# Mutating a nanobody against a receptor-like protein

Our target is receptor-like protein 12 isoform X1 from Rhizophora mucronata.

Target sequence: MEVLDLYWNNFQNNILLSLGEITSLRSLNLSSNNFKGSFPVEELKALEHLETLDVSSNDFSDPPKVQDFKSWKNLIILNLEGNVFNNNILPFVSTLTSLKTLNLGWNNLGASVSAIGIVIL

Starting nanobody, numbered sequentially along the chain: DVQLVESGGGLVQAGGSLGLSCAASGTISITYKMGWYRQAPGKQREMVATSRGDDITDYADSAKGRFTISRDNAKNTVYLQMNSLKPEDTAVYYCNYRPRNEGGRVGRYWGQGTQVTVSS

A model of the two together, with the target as the first chain:
């Protein structure tokens, strides 16, 4: 299984560990669910082939707690739109060295970055 | 464009009840989620209850058994009945609207908030 689309459900954090077991995934869409808390690096870090991750329209608020995240070497597209992140997510995003497209729109990033939509890197 | 108007907040004694309502107006998608969130001073905004439709709801652990979300789709209005209120429920309560991503639209819309104050 390389593509999993769970768009528009009522899933919560309890499924994230199980999703992290599907290590063949290249594209994961978790948009419009009820995920919350920290961005799910610990749960999903085994997804080493991941190229696209969409977690838009959830309730994520906090960065992952890891300091030197080195997985997701193939991640090109990350959609964080419509969560409740503040500026403390930015150091984590900077560790994603292959990232080409980042969407941070509709979050709590403060005035200087609150209007940022899609950013081409 | 979507506008959200909350009402029903106020001051209540511990153990009391309040009902909140939120009406959505403007360009409303056929399928959408609505919900209630709250923010106490110095705390992060947290989910309280959400409704994807008449029969699909979700609650924060702090709200289960005390709060009930309901929805009138004809009026695009969501309600939150809050019973057995505690001082720790004191917060600004925000209504939220999330359209289904039809035609590539993604977003979350917030109301201005309504203050709920629970005195001991």
């Amino acid at each position: 299984m390389e593509v999993l689309d769970l768009y528009w459900n009522n899933f919560q954090n309890n499924i994230l560990l199980s999703l992290g077991e599907i290590t063949s995934l290249r594209s994961l869409n978790l948009s419009s669910n009820n995920f919350k808390g920290s961005f799910p690096v610990e749960e999903l870090k085994a997804l080493e082939h991941l190229e696209t991750l969409d977690v838009s329209s959830n309730d994520f608020s906090d960065p992952p707690k890891v300091q030197d995240f080195k997985s997701w070497k193939n991640l090109i597209i990350l959609n964080l739109e419509g969560n409740v992140f503040n500026n403390n997510i930015l150091p984590f995003v900077s560790t994603l060295t292959s990232l080409k497209t980042l969407n941070l729109g509709w979050n709590n990033l403060g005035a200087s970055v609150s209007a940022i939509g899609i950013v081409i890197l | 464009d979507v506008q959200l108007v909350e009402s029903g907040g106020g001051l209540v004694q511990a153990g009391g009840s309040l009902g909140l309502s939120c009406a959505a107006s403007g360009t409303i998608s056929i399928t959408y989620k609505m919900g209630w969130y709250r923010q106490a001073p110095g705390k992060q905004r947290e989910m309280v209850a959400t409704s994807r439709g008449d029969d699909i709801t979700d609650y924060a652990d702090s709200a289960k058994g005390r709060f009930t979300i309901s929805r009138d789709n004809a009026k695009n209005t969501v309600y939150l009945q809050m019973n057995s209120l505690k001082p720790e429920d004191t917060a600004v309560y925000y209504c939220n609207y999330r359209p289904r991503n039809e035609g590539g639209r993604v977003g979350r819309y917030w109301g201005q908030g309504t203050q709920v104050t629970v005195s001991s």

Every structure and binding outcome here is a computational estimate, and none has been measured.

## Variant 1

We begin with R52L in the binder's CDR2 loop, plus R100L and V106F in CDR3. The variant underperforms in silico. It trades two positive charges for hydrophobic surface, but neither it nor the starting nanobody has a reliable pose, so contacts cannot tell us why.

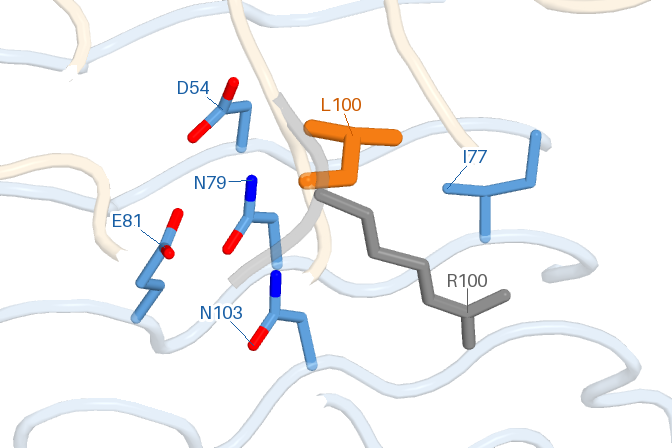
R100L near target D54, I77, N79, E81 and N103, with the old binder overlaid on the new pose (old side chain gray, new orange, target residues blue). Dashes in these pictures mark polar contacts in a single prediction; only those that persist from model to model count as bonds in the text.

## Variant 2

Back at the starting sequence, we try R100K and R108G, a pair computed to be unfavorable. Lysine keeps the charge at position 100, while glycine removes the whole side chain at 108. The binder's placement remains too uncertain to interpret.

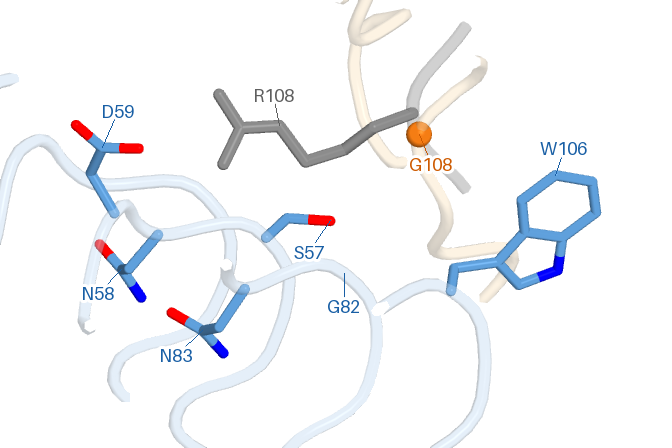
R108G beside target S57, N58, D59, G82, N83 and W106.

## Variant 3

K33T, T57R and P99K put one mutation in each CDR, and give a poorer predicted binder. Positive charge leaves CDR1 and appears in the other two loops, with no trustworthy interface emerging.

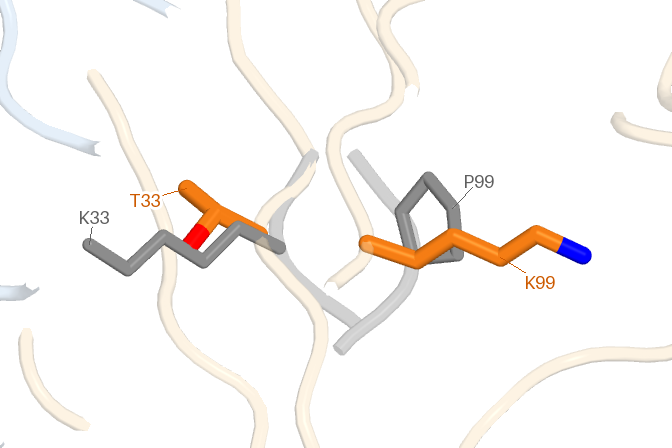
K33T and P99K, with the old binder overlaid on the new pose.

## Variant 4

With R98P and R100S, the nanobody is less likely to bind, by the model. CDR3 loses two arginines and gains a backbone-restricting proline, but we have no dependable contacts to explain the result.

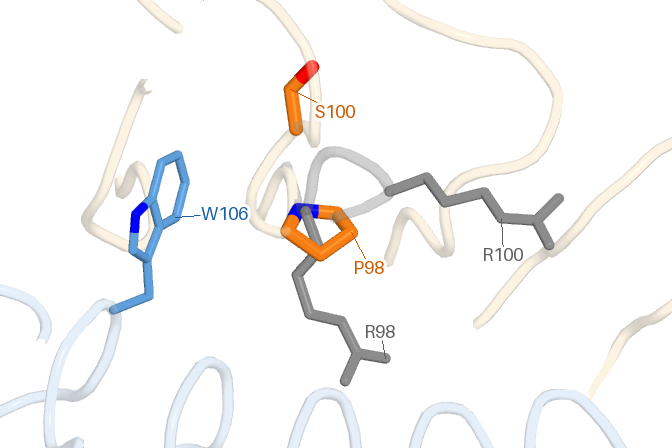
R98P and R100S with target W106, the old binder overlaid on the new pose.

## Variant 5

Next come D58P, R98G and R108N, which together underperform in silico. Three charged side chains disappear, and the model still cannot settle where the binder sits.

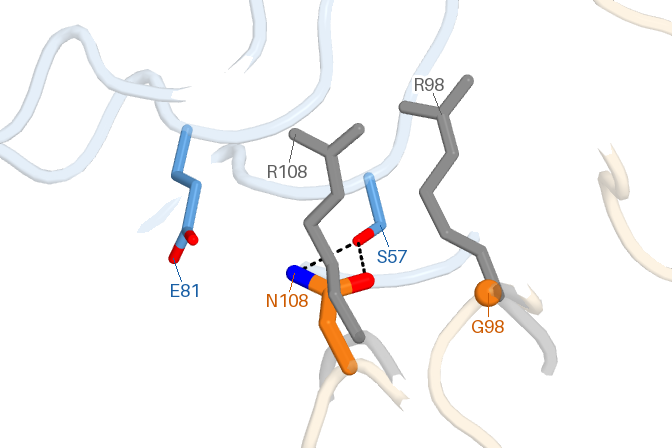
R108N and R98G with target S57 and E81, the old binder overlaid on the new pose.

## Variant 6

T31N, K33E and N101F are computed to be unfavorable as a set. Reversing a CDR1 charge and adding a ring to CDR3 yields no convincing pose. Our starting nanobody remains the parent sequence, the one we build on.

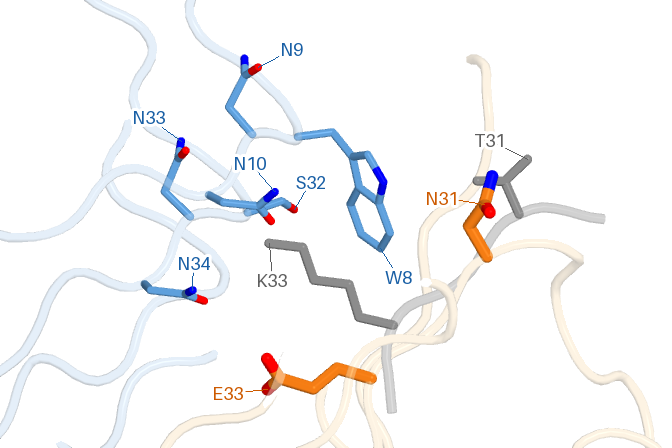
K33E and T31N near target W8, N9, N10, S32, N33 and N34.

## Variant 7

Now take I56N in CDR2 and Y109W in CDR3. This is a better predicted binder, and it becomes the parent sequence.

We also have a pose to read. Binder N56 rests against target N10, whereas W109 makes no consistent contact. A small amide plausibly suits this asparagine-rich target loop better than isoleucine, though we cannot separate the two mutations.

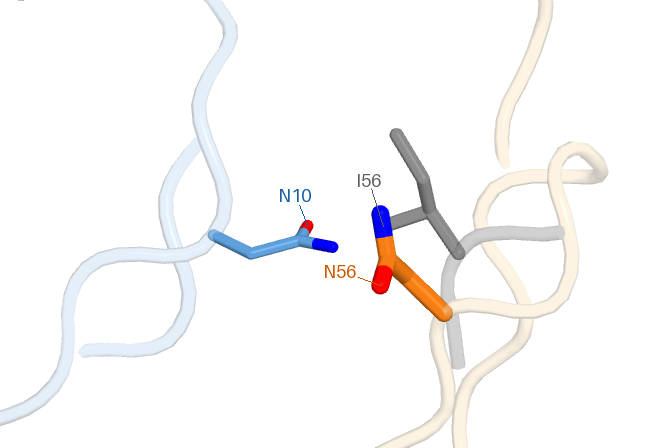
I56N beside target N10.

## Variant 8

D58N, G104R and R105F are predicted to stabilize the complex, and we carry all three forward.

Binder R105 forms a salt bridge with target E81 in the parent sequence. Phenylalanine gives that up and lies against target S56, S57, E81, G82 and W106, suggesting that broad packing may be worth more here than the charge pair. Meanwhile, binder residue 58 moves from target N34 to N10 and hydrogen-bonds to Q12. The new R104 grazes target Y7, where glycine had no lasting contact. Any of these could contribute.

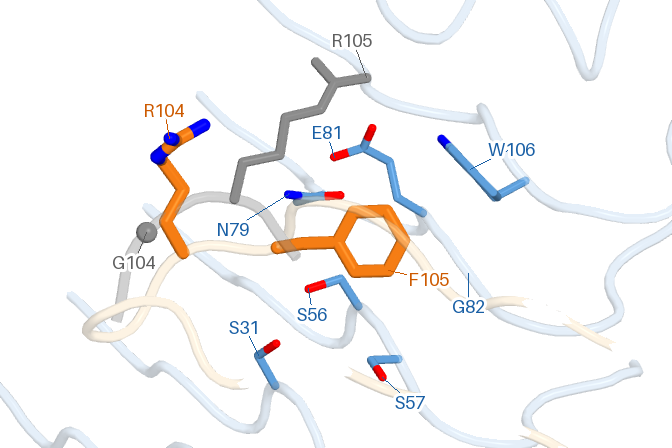
R105F and G104R with target S31, S56, S57, N79, E81, G82 and W106.

## Variant 9

What about T31N, P99L and R100Y? The combination outperforms the parent sequence in silico and replaces it.

Where R100 lay against target Y7 and W8, tyrosine meets W8 and S32 and hydrogen-bonds to S57. A ring with a hydroxyl seems well matched to that aromatic and polar patch. Binder residue 31 loosens its contact with target W8, and residue 99 stops brushing Y7 and W8.

The whole pose shifts, however, so the benefit may be distributed. Binder K33 gains a salt bridge to target D59, and framework Y37 and Q44 reach target V84 and S61, while binder R52, N101 and R108 lose hydrogen bonds.

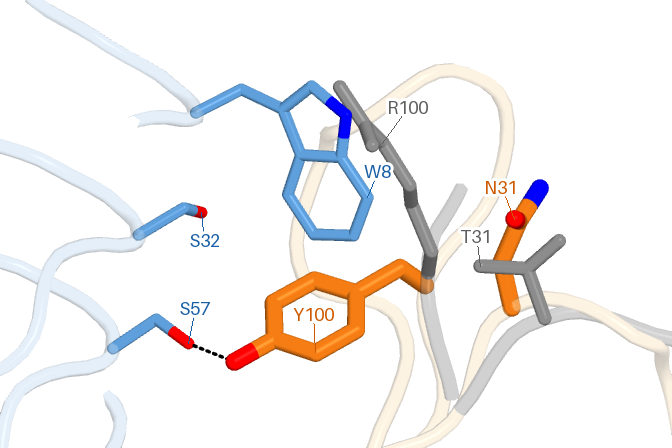
R100Y and T31N with target W8, S32 and S57, the old binder overlaid on the new pose.

## Variant 10

Adding I30D and R98L is computed to be favorable, so both stay.

Position 30 has no regular target partner before or after. At 98, leucine keeps the packing against target S57 but surrenders arginine's salt bridge to D59 and its hydrogen bonds to the target backbone. Notice what binder R108 does: it picks up target D59 and the backbone of N58. The smaller leucine may leave room for it to take over. Binder W109 also reaches target W106, while binder K33 loses a hydrogen bond to target N34. Target K36 loses both a salt bridge with binder D61 and a potentially repulsive neighbor, binder K64.

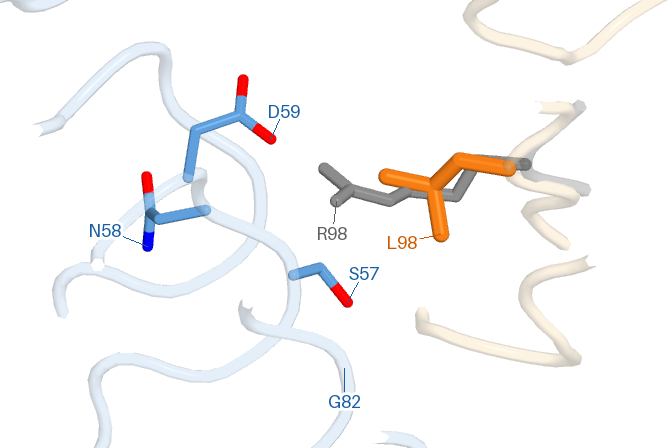
R98L beside target S57, N58, D59 and G82.

## Variant 11

Y100V with G103F makes a much poorer predicted binder. Valine still touches target W8 but no longer reaches S32. At binder position 103, the backbone hydrogen bond switches from target S32 to Y7, and the new ring lies against Y7 and W8. Binder F105 also loses target S57, and Q44 its bond to target N88. The added aromatic contact apparently cannot repay those losses.

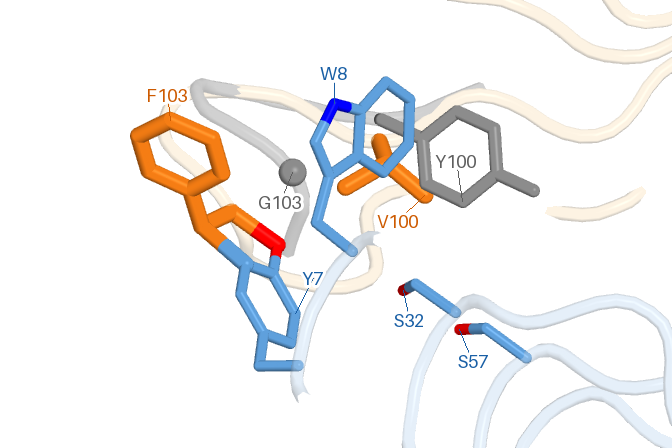
Y100V and G103F with target Y7, W8, S32 and S57.

## Variant 12

L98F and R104K are predicted to destabilize the complex substantially. Phenylalanine contacts target S57 just as leucine does, while lysine loses arginine's packing against target Y7. Binder G103 loses its backbone bond to target S32, although R108 gains one to target N83. Either extra bulk at 98 or losing the flat guanidinium group at 104 could be unsettling the loop.

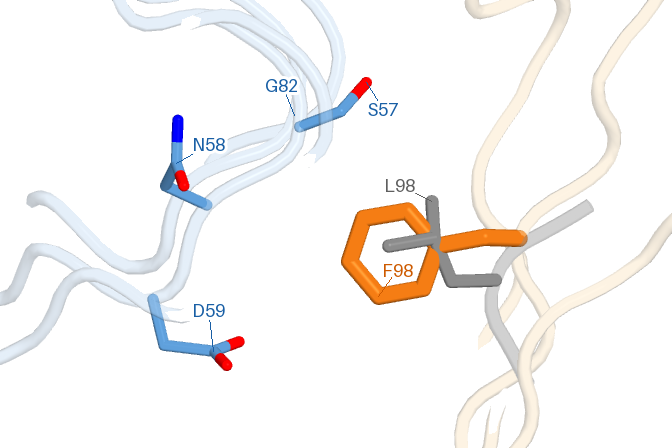
L98F beside target S57, N58, D59 and G82.

## Variant 13

Here we combine G103D, R104V and G107Q, and the nanobody is far less likely to bind, by the model. In the parent sequence, G103 bonds to target S32, R104 leans on target Y7, and G107 skims target W106. The variant has no reliable pose at all. Perhaps the loop needs the backbone freedom of its glycines, though valine could also be responsible.

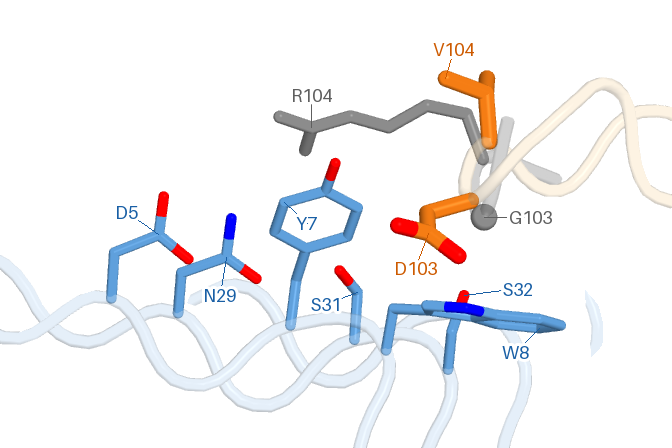
G103D and R104V near target Y7, W8, S32 and their neighbors, the variant overlaid on the earlier pose.

## Variant 14

G53S, E102R and R104H outperform in silico, giving us a new parent sequence.

Histidine keeps the packing against target Y7, which fits a preference for a flat side chain at 104. Binder residue 102 still only brushes Y7, residue 53 still lacks a steady partner, and N56 loses a hydrogen bond to target N10. These contacts do not explain the improvement.

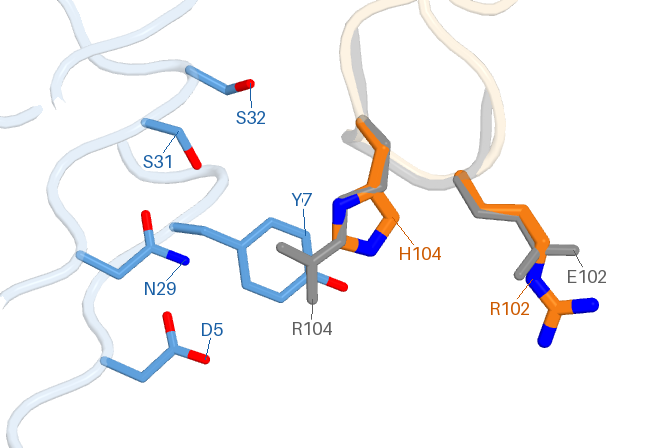
R104H and E102R with target D5, Y7, N29, S31 and S32.

## Variant 15

The pair Y100L and F105R is computed to be strongly unfavorable. Leucine, like valine earlier, retains target W8 but misses S32. Arginine at 105 loses the whole patch of target S57, E81, G82 and W106 without recovering its old salt bridge. Binder N58, G103 and H104 lose contacts too, and new ones from R102 and V106 apparently fail to compensate. Both rings may matter, but they change together here.

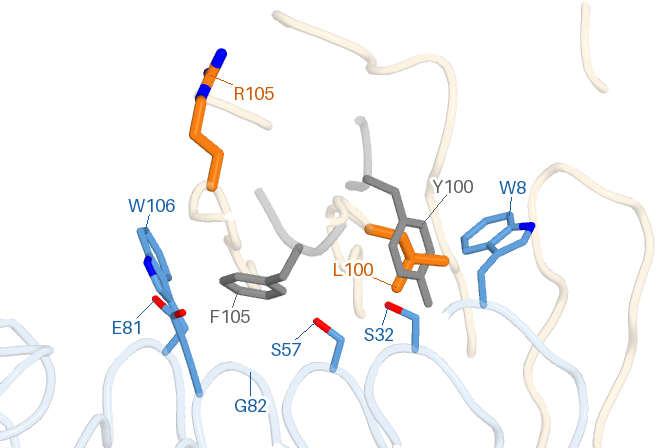
Y100L and F105R with target W8, S32, S57, E81, G82 and W106.

## Variant 16

With N31I, T57I and Y100E, the variant underperforms by a wide margin in silico. None of the new residues holds a target contact, whereas Y100 met target W8 and S32, and N31 grazed W8. A carboxylate is probably a poor substitute for a ring against tryptophan. Binder D54 now reaches W8, but G103, H104 and F105 each lose a contact, suggesting a wider disturbance of CDR3.

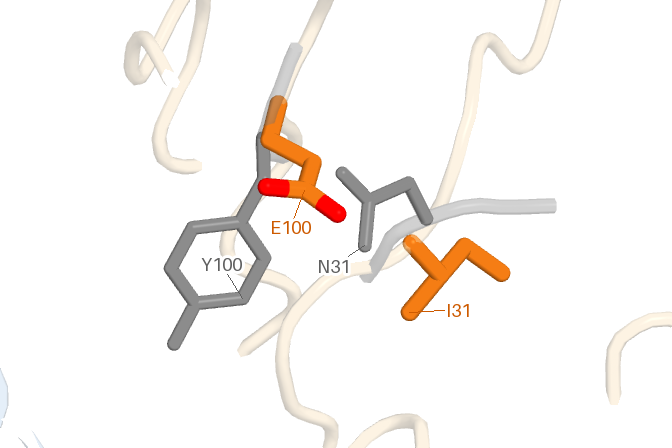
Y100E and N31I, with the old binder overlaid on the new pose.

## Variant 17

R102Y and R108N produce a far poorer predicted binder, with no dependable pose. R102 has only a glancing contact with target Y7 to lose. R108, however, pairs with target D59 and hydrogen-bonds to the backbone of target N58 and G82. Short, neutral asparagine is unlikely to reproduce that network, making R108N the likelier cause, although it is not tested alone.

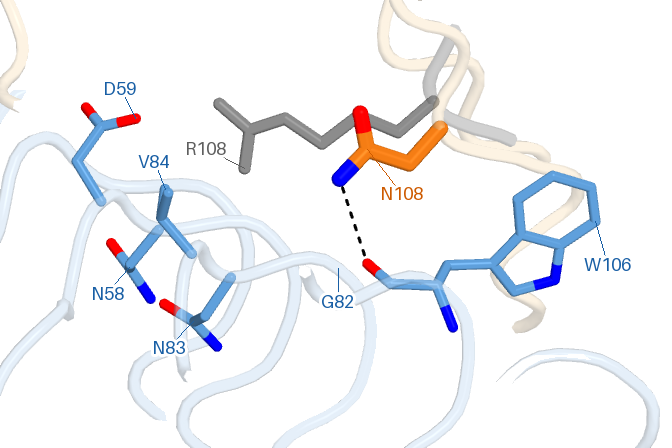
R108N with target N58, D59, G82, N83, V84 and W106.

## Variant 18

Y59D and R102L are predicted to destabilize the complex, so we keep neither. Binder residue 59 retains its backbone hydrogen bond to target K36, and residue 102 its light touch on target Y7. Framework Q44 loses a hydrogen bond to target N86, but the local contacts offer no clear explanation.

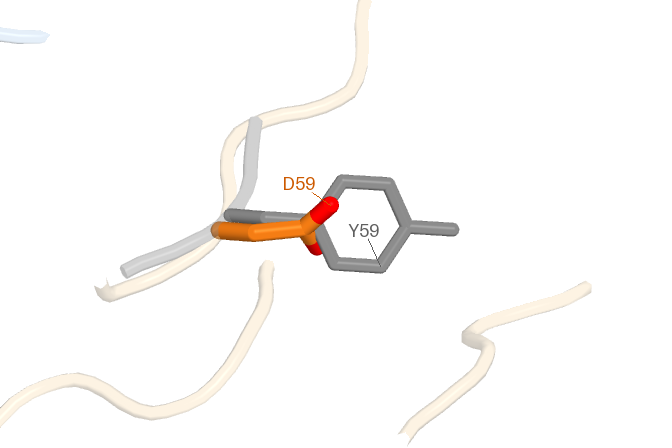
Y59D in the binder's CDR2.

## What this target wants from a binder

The best design overall is variant 14, which also carries forward the changes from variants 7 through 10, with histidine now at 104. It is a far better predicted binder than the start, and its interface is modelled with confidence.

Final sequence: DVQLVESGGGLVQAGGSLGLSCAASGTISDNYKMGWYRQAPGKQREMVATSRSDDNTNYADSAKGRFTISRDNAKNTVYLQMNSLKPEDTAVYYCNYLLYNRGHFVGRWWGQGTQVTVSS

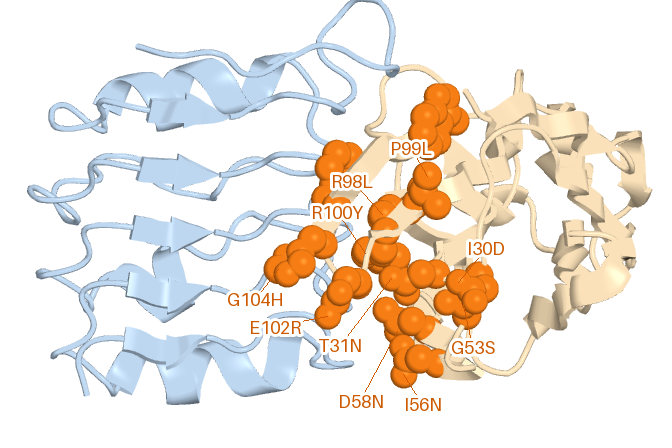
The whole final complex, with the target pale blue, the binder pale orange and side chains that differ from the start as orange spheres.

The predictions favor a CDR3 that lays flat side chains on the target's loops: Y100 against target W8 and S32, H104 against Y7, and F105 across S57, E81, G82 and W106. Around them, they favor a modest hydrophobic residue at 98, glycine at 103 with its backbone bonded to target S32, and W109 against target W106.

The favored charge pairing centers on target D59, which takes salt bridges from binder K33 and R108. In CDR2, the amides of N56 and N58 meet the target's N10 and N34 patch, while R52 rests on target W8 and bonds to nearby backbone. The framework contributes too, with Y37, R45 and W110 around target V84.

Because mutations always come in groups, these individual preferences are inferences. With that caution, the predictions argue against aliphatic or acidic residues at 100, arginine at 105, extra bulk at 98 or 103, and shortening R108.